# Editing a helical minibinder against a putative phosphoglycerate mutase

A glutamate sits at the center of the chosen site on this target, a putative phosphoglycerate mutase. It lies on a helix with other acidic residues, beside a loop of mostly small side chains and a hydrophobic patch beyond. The binder was a 63-residue miniprotein. All structures here were modeled, and every effect on binding is a prediction drawn from them, not a measurement.

Target sequence: MTINLYLVRHGQTLFNQQHRMQGSSDSALTQLGIKQVETLRDYFEKNNIVFDKAYCSTQERASDTLEIITGPEMEYTRLKDLKEKNYGTFEGKKTPFWLFRRFTSGSVEDNHEVVERMERGINLILRDAKDGENILVVGHGDSMTRYIREKASGHKFRGFHNGEYALLESNGHEVKYVKSGWPAKNIHVD

Starting binder: MTFAEFLRIFAEADAEPNATKKMELLTRLFFDFADEVDGLTDEEHAIYRALFRQYYDVVVAVQ

In the starting model, the binder's third helix ran from that glutamate, Glu60, across the target's Asp26–Ala28 loop toward Leu14. Its second helix reached target Leu14, Phe15, Ser25 and Lys83, among others. Each variant was built on the current lead, initially the starting design, and compared with it.

## 1. Y55M

Binder Tyr55, in the third helix, rested against target Leu14, Ser27 and Ala28. With methionine in its place, predicted affinity fell sharply, and the edit was dropped.

The variant could not be placed reliably on the target. Methionine is hydrophobic but flexible, and probably could not reproduce the broad, rigid face that the ring offered the loop.

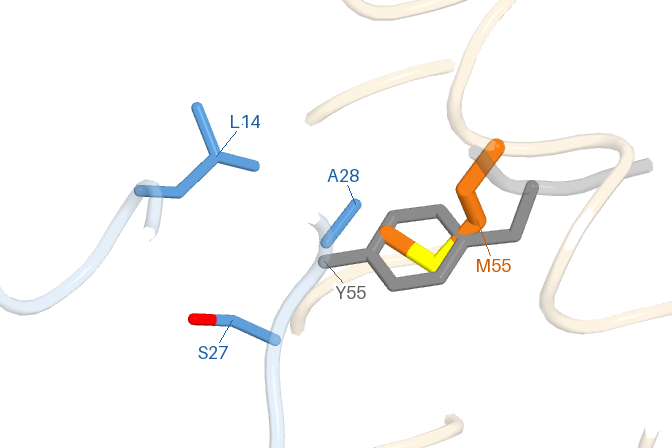
Y55M beside target Leu14, Ser27 and Ala28, with the old side chain in gray, the new one in orange and target residues in blue. The close-ups each come from a single predicted structure, whose polar contacts are dashed; only those that persist from model to model count as bonds in the text.

## 2. H45W/Y55L/Q63H

Binder His45 hydrogen-bonded to target Glu60 and Arg78, and Tyr55 lay on Leu14, Ser27 and Ala28. Gln63, at the binder's C-terminus, hydrogen-bonded to target Gln17 and touched Thr30 and Gln31. Changing all three gave a much poorer predicted binder, which was set aside.

No convincing complex emerged. Losing the ring at position 55 again was a plausible cause, but the three effects could not be separated.

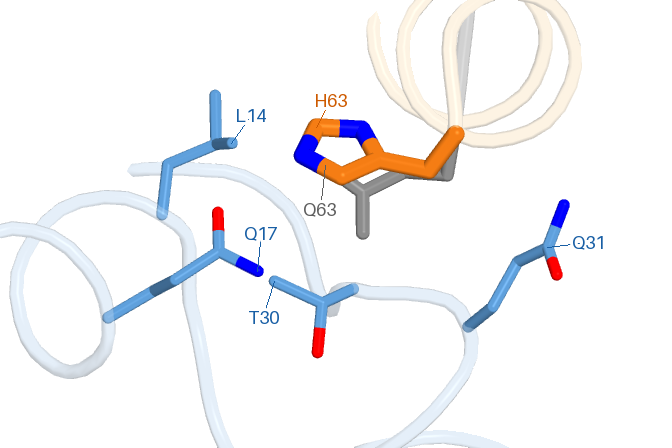
Q63H, overlaid on the earlier design's pose, with target Leu14, Gln17, Thr30 and Gln31.

## 3. F30M/Y48L/F52G

Binder Phe30, in the second helix, only grazed target Asp26. In the third helix, Tyr48 leaned on target Glu60, while Phe52 covered Asp26, Ser27, Ala28 and Glu60. The predicted effect was strongly negative, and none of the edits was kept.

The binding mode became uncertain. Glycine removes the side chain altogether and tends to destabilize helices, making F52G a natural suspect, although two other aromatic rings were lost with it.

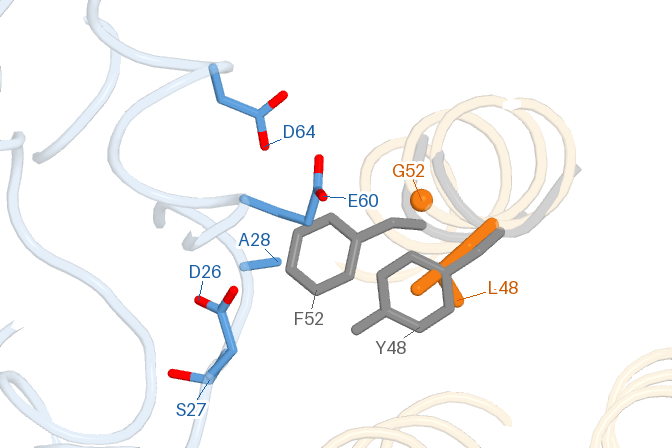
F52G and Y48L, overlaid on the earlier design's pose, with target Asp26, Ser27, Ala28, Glu60 and Asp64.

## 4. Q63N

This edit shortened binder Gln63, which reached target Gln17, Thr30 and Gln31, by one methylene. Predicted affinity was lower, so glutamine stayed.

Asn63 merely brushed target Leu14, Gln17 and Gln31, and binder Tyr55 lost touch with Leu14. The amide was apparently now too close to the backbone to make the hydrogen bond with Gln17.

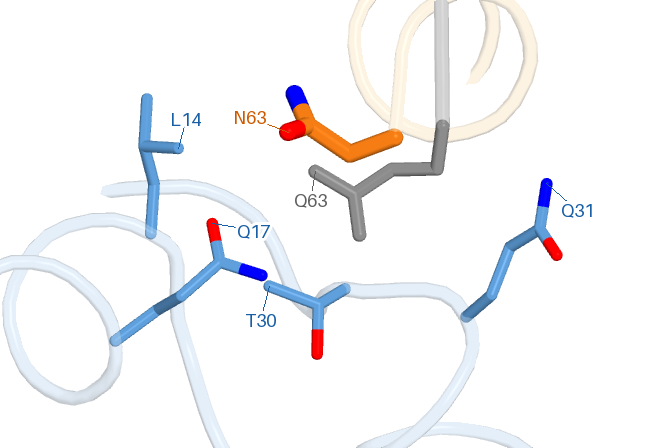
Q63N with target Leu14, Gln17, Thr30 and Gln31.

## 5. V59I

Binder Val59, near the end of the third helix, sat against target Leu14 and Ala28. Isoleucine made a poorer predicted binder and was not retained.

Ile59 touched the same residues. Target Leu14 gained contact with binder Thr27 and lost it with Tyr55. The extra carbon may have crowded this patch, but the contacts did not clearly explain the loss.

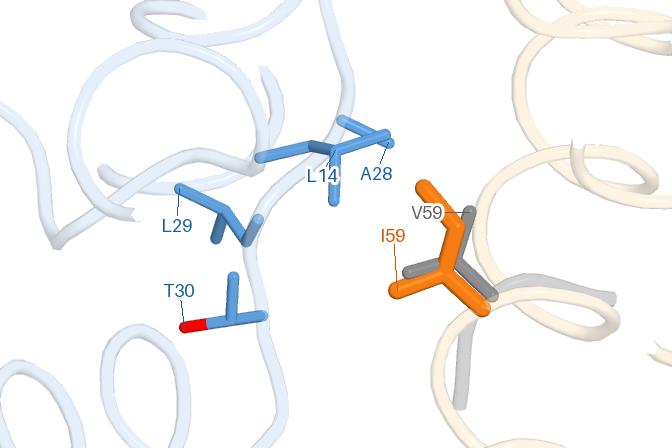
V59I with target Leu14, Ala28, Leu29 and Thr30.

## 6. F52L

Leucine replaced binder Phe52, the ring spanning the target's Asp26–Ala28 loop and Glu60. Predicted affinity fell steeply, and the current lead stood.

The model no longer settled on a trustworthy arrangement. Because this was a single edit, it showed that position 52 mattered in its own right, and suggested that hydrophobicity alone was insufficient there.

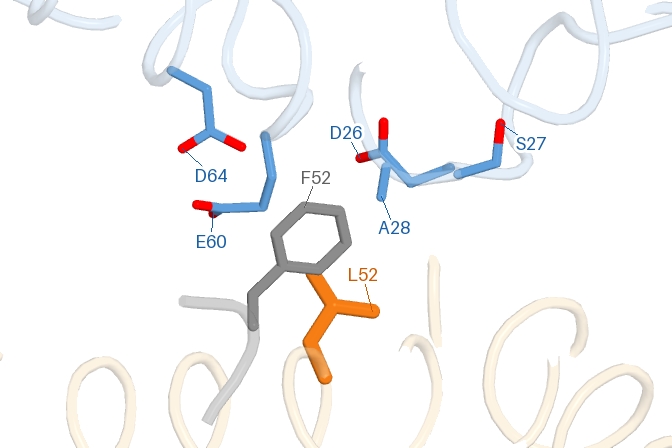
F52L with target Asp26, Ser27, Ala28, Glu60 and Asp64.

## 7. Y48F

Binder Tyr48 lay against target Glu60, and this edit removed only its hydroxyl. The predicted effect was large and negative, so tyrosine remained.

The variant had no dependable position on the target. A hydroxyl may suit these charged surroundings better than a bare ring edge, but Tyr48 had shown no hydrogen bond to the target, and its contacts did not account for so large a change.

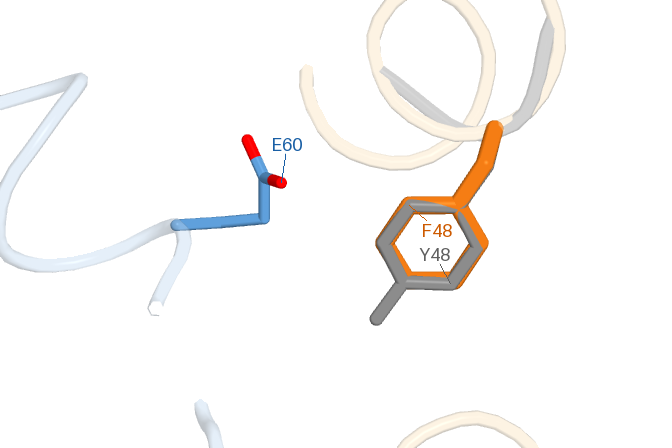
Y48F, overlaid on the earlier design's pose, with target Glu60.

## 8. F52I

Isoleucine was next substituted for binder Phe52, over target Asp26, Ser27, Ala28 and Glu60. This was a far poorer predicted binder and was discarded.

The placement was again unreliable. Isoleucine branches close to the backbone and has no flat face, so it probably covered the loop no better than leucine had.

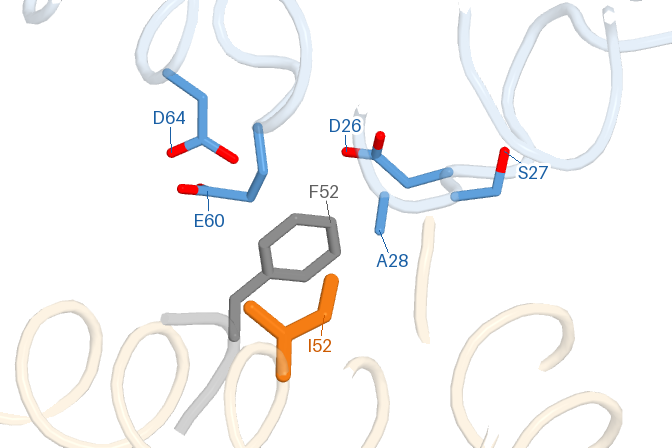
F52I with target Asp26, Ser27, Ala28, Glu60 and Asp64.

## 9. F52V

Valine took the place of binder Phe52 at the same contact with the target's loop and Glu60. Predicted affinity was much lower, leaving the starting design as the current lead.

No well-defined complex was obtained. Every aliphatic replacement at position 52 had behaved alike, which pointed to a need for an aromatic ring's reach and shape.

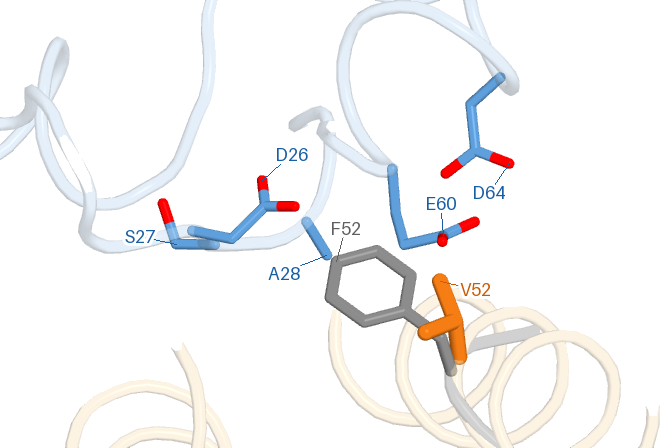
F52V, overlaid on the earlier design's pose, with target Asp26, Ser27, Ala28, Glu60 and Asp64.

## 10. F31A

Binder Phe31, in the second helix, touched target Phe15, Ser25, Glu91 and Gly92. Trimming it to alanine made the predicted affinity rise, and this variant became the current lead.

Ala31 kept only the Phe15 contact, but its neighbors gained: binder Thr27 now met target Leu14 and Phe15, and binder Ala34 met Ser25. The ring may have been propping the helix away from the surface, despite its own contacts.

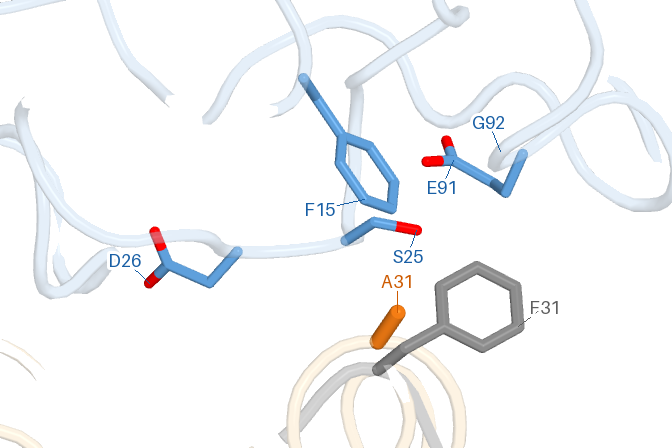
F31A with target Phe15, Ser25, Asp26, Glu91 and Gly92.

## 11. F52W

On the F31A background, tryptophan replaced binder Phe52, which still lay on target Asp26, Ser27, Ala28 and Glu60. The result was a much better predicted binder and the new current lead.

Trp52 preserved those contacts and added a hydrogen bond to target Asp64. Relative to the previous lead, binder Arg53 gained a salt bridge with Asp64, His45 packed against Arg78 and Gln63 against Thr30, while Tyr56 left Leu29. The indole probably suited this spot because it combines a broad face for the loop with an NH donor for the carboxylate.

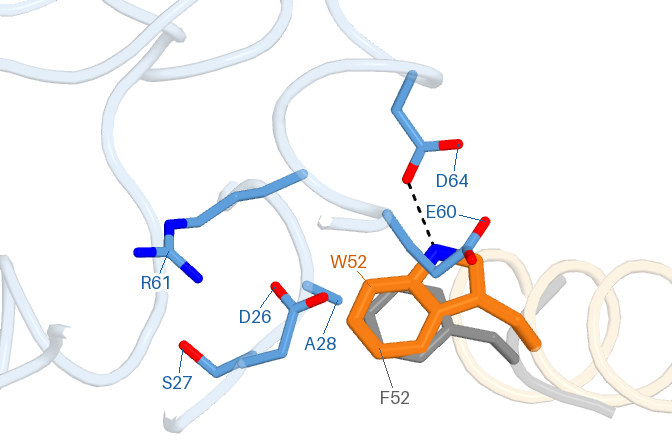
F52W with target Asp26, Ser27, Ala28, Glu60, Arg61 and Asp64.

## 12. A34E/R49E/Q63M

Binder Ala34 touched target Ser25, Arg49 formed salt bridges with Glu60, Asp64 and Glu67, and Gln63 rested on Thr30. Together the edits had a strongly negative predicted effect and were rejected.

The variant lacked a credible docking arrangement. R49E put a negative charge opposite an acidic cluster, so repulsion was a likely contributor, though the other two edits could also have hurt.

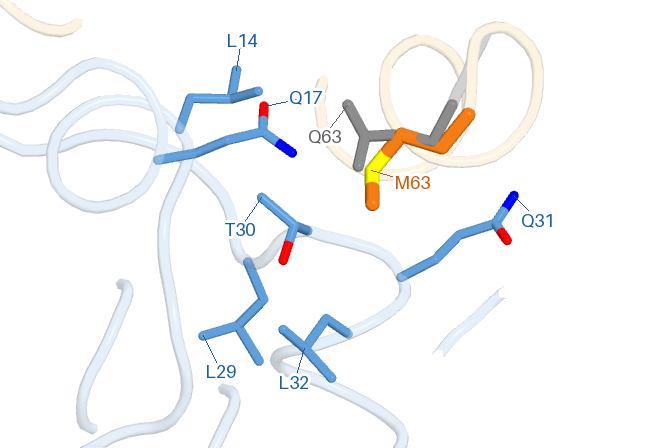
Q63M, overlaid on the earlier design's pose, with target Leu14, Gln17, Leu29, Thr30, Gln31 and Leu32.

## 13. R49S

Here only binder Arg49, the partner of target Glu60, Asp64 and Glu67, was changed. With serine, predicted affinity fell a long way, and arginine was retained.

Ser49 scarcely reached Glu60, and the salt bridges were gone. Farther off, binder Met23 lost target Leu14 and Tyr55 lost Ser27, while Tyr56 regained Leu29. Even a neutral replacement was costly, suggesting that a long, positive side chain anchored this end of the interface.

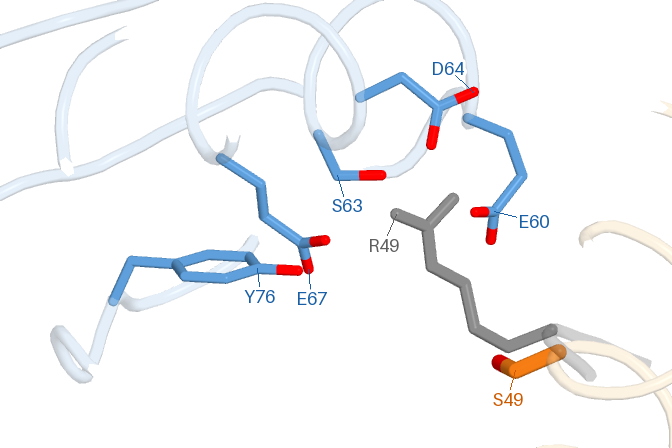
R49S with target Glu60, Ser63, Asp64, Glu67 and Tyr76.

## 14. W52Y

Binder Trp52 covered the target's Asp26–Ala28 loop and Glu60 and hydrogen-bonded to Asp64. Tyrosine gave much lower predicted affinity, so tryptophan was carried forward.

Tyr52 hydrogen-bonded to target Asp26 and the Ser27 backbone and packed on Asp26 and Glu60, but lost Ala28 and Asp64. Binder His45 stopped packing on Arg78, and Tyr56 returned to Leu29. A smaller ring evidently could hold a pose, as phenylalanine had, but its new hydrogen bonds seemed not to replace the indole's coverage and link to Asp64.

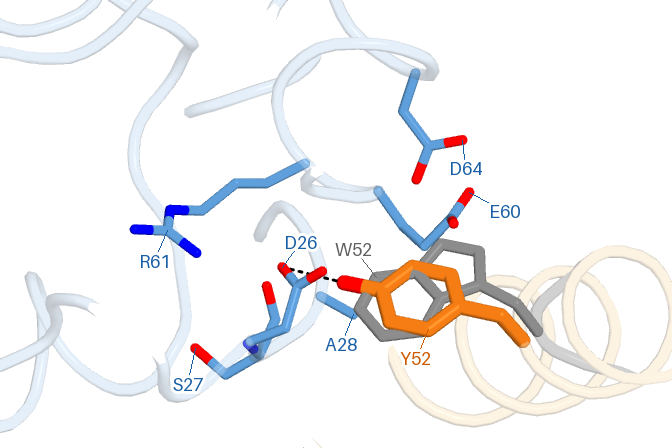
W52Y with target Asp26, Ser27, Ala28, Glu60, Arg61 and Asp64.

## 15. R28E/H45Y/Y56A

Binder Arg28, in the second helix, had no lasting target contact. His45 hydrogen-bonded to target Glu60 and Arg78 and packed on the latter, while Tyr56 lay against Ile34 and Asp64. The combined predicted effect was positive, and the variant became the current lead.

Glu28 formed a salt bridge with target Arg20. Tyr45 kept both hydrogen bonds and added packing on Glu60, whereas Ala56 only skimmed Ala28 and Asp64. Binder Arg53 switched from Asp64 to Glu67. The new charge pair and the longer ring were both plausible sources of the gain, but no edit was tested alone.

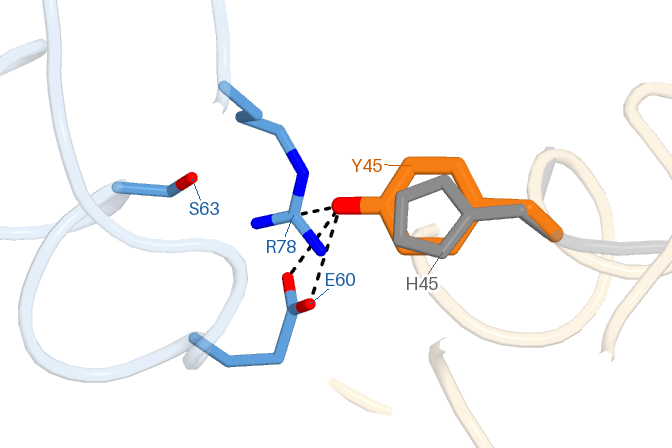
H45Y with target Glu60, Ser63 and Arg78.

## The resulting design

The best design overall carried R28E/F31A/H45Y/F52W/Y56A. It was a far better predicted binder than the start, and its interface was modeled with confidence.

Final binder: MTFAEFLRIFAEADAEPNATKKMELLTELFADFADEVDGLTDEEYAIYRALWRQYADVVVAVQ

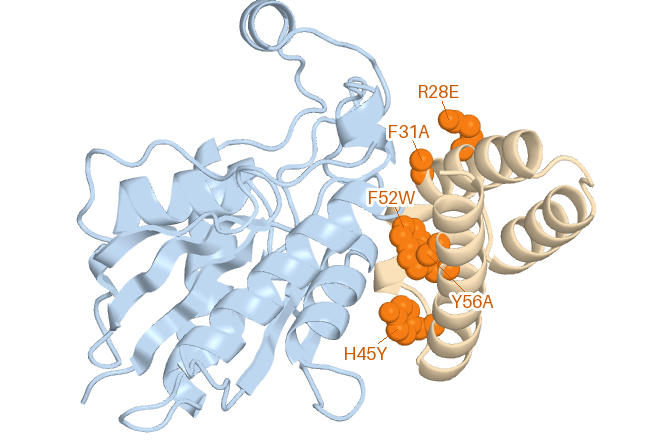
The whole final complex, with the target in pale blue, the binder in pale orange and side chains that differ from the start as orange spheres.

## What the predictions favor at this site

The binder's third helix carried the core of the modeled interface. The predictions favor tryptophan at position 52, lying across the target's Asp26–Ala28 loop and Glu60 while bonding to Asp64, and arginine at 49, facing Glu60, Asp64 and Glu67. They also favor tyrosine at 48 against Glu60 and at 55 over Ser27 and Ala28. Toward the C-terminus, valine at 59 fits beside target Leu14, and glutamine at 63 has the length to reach Gln17.

On the second helix, the predictions favor a small residue at 31, apparently letting its neighbors settle onto target Leu14, Phe15 and Ser25. Glutamate at 28 opposite target Arg20, tyrosine at 45 against Glu60 and Arg78, and alanine at 56 are supported only as a set.

The predictions argue against aliphatic residues or smaller rings at binder position 52, loss of the positive charge at 49, removal of the hydroxyl at 48 or the ring at 55, extra bulk at 31 or 59, and a shorter amide at 63.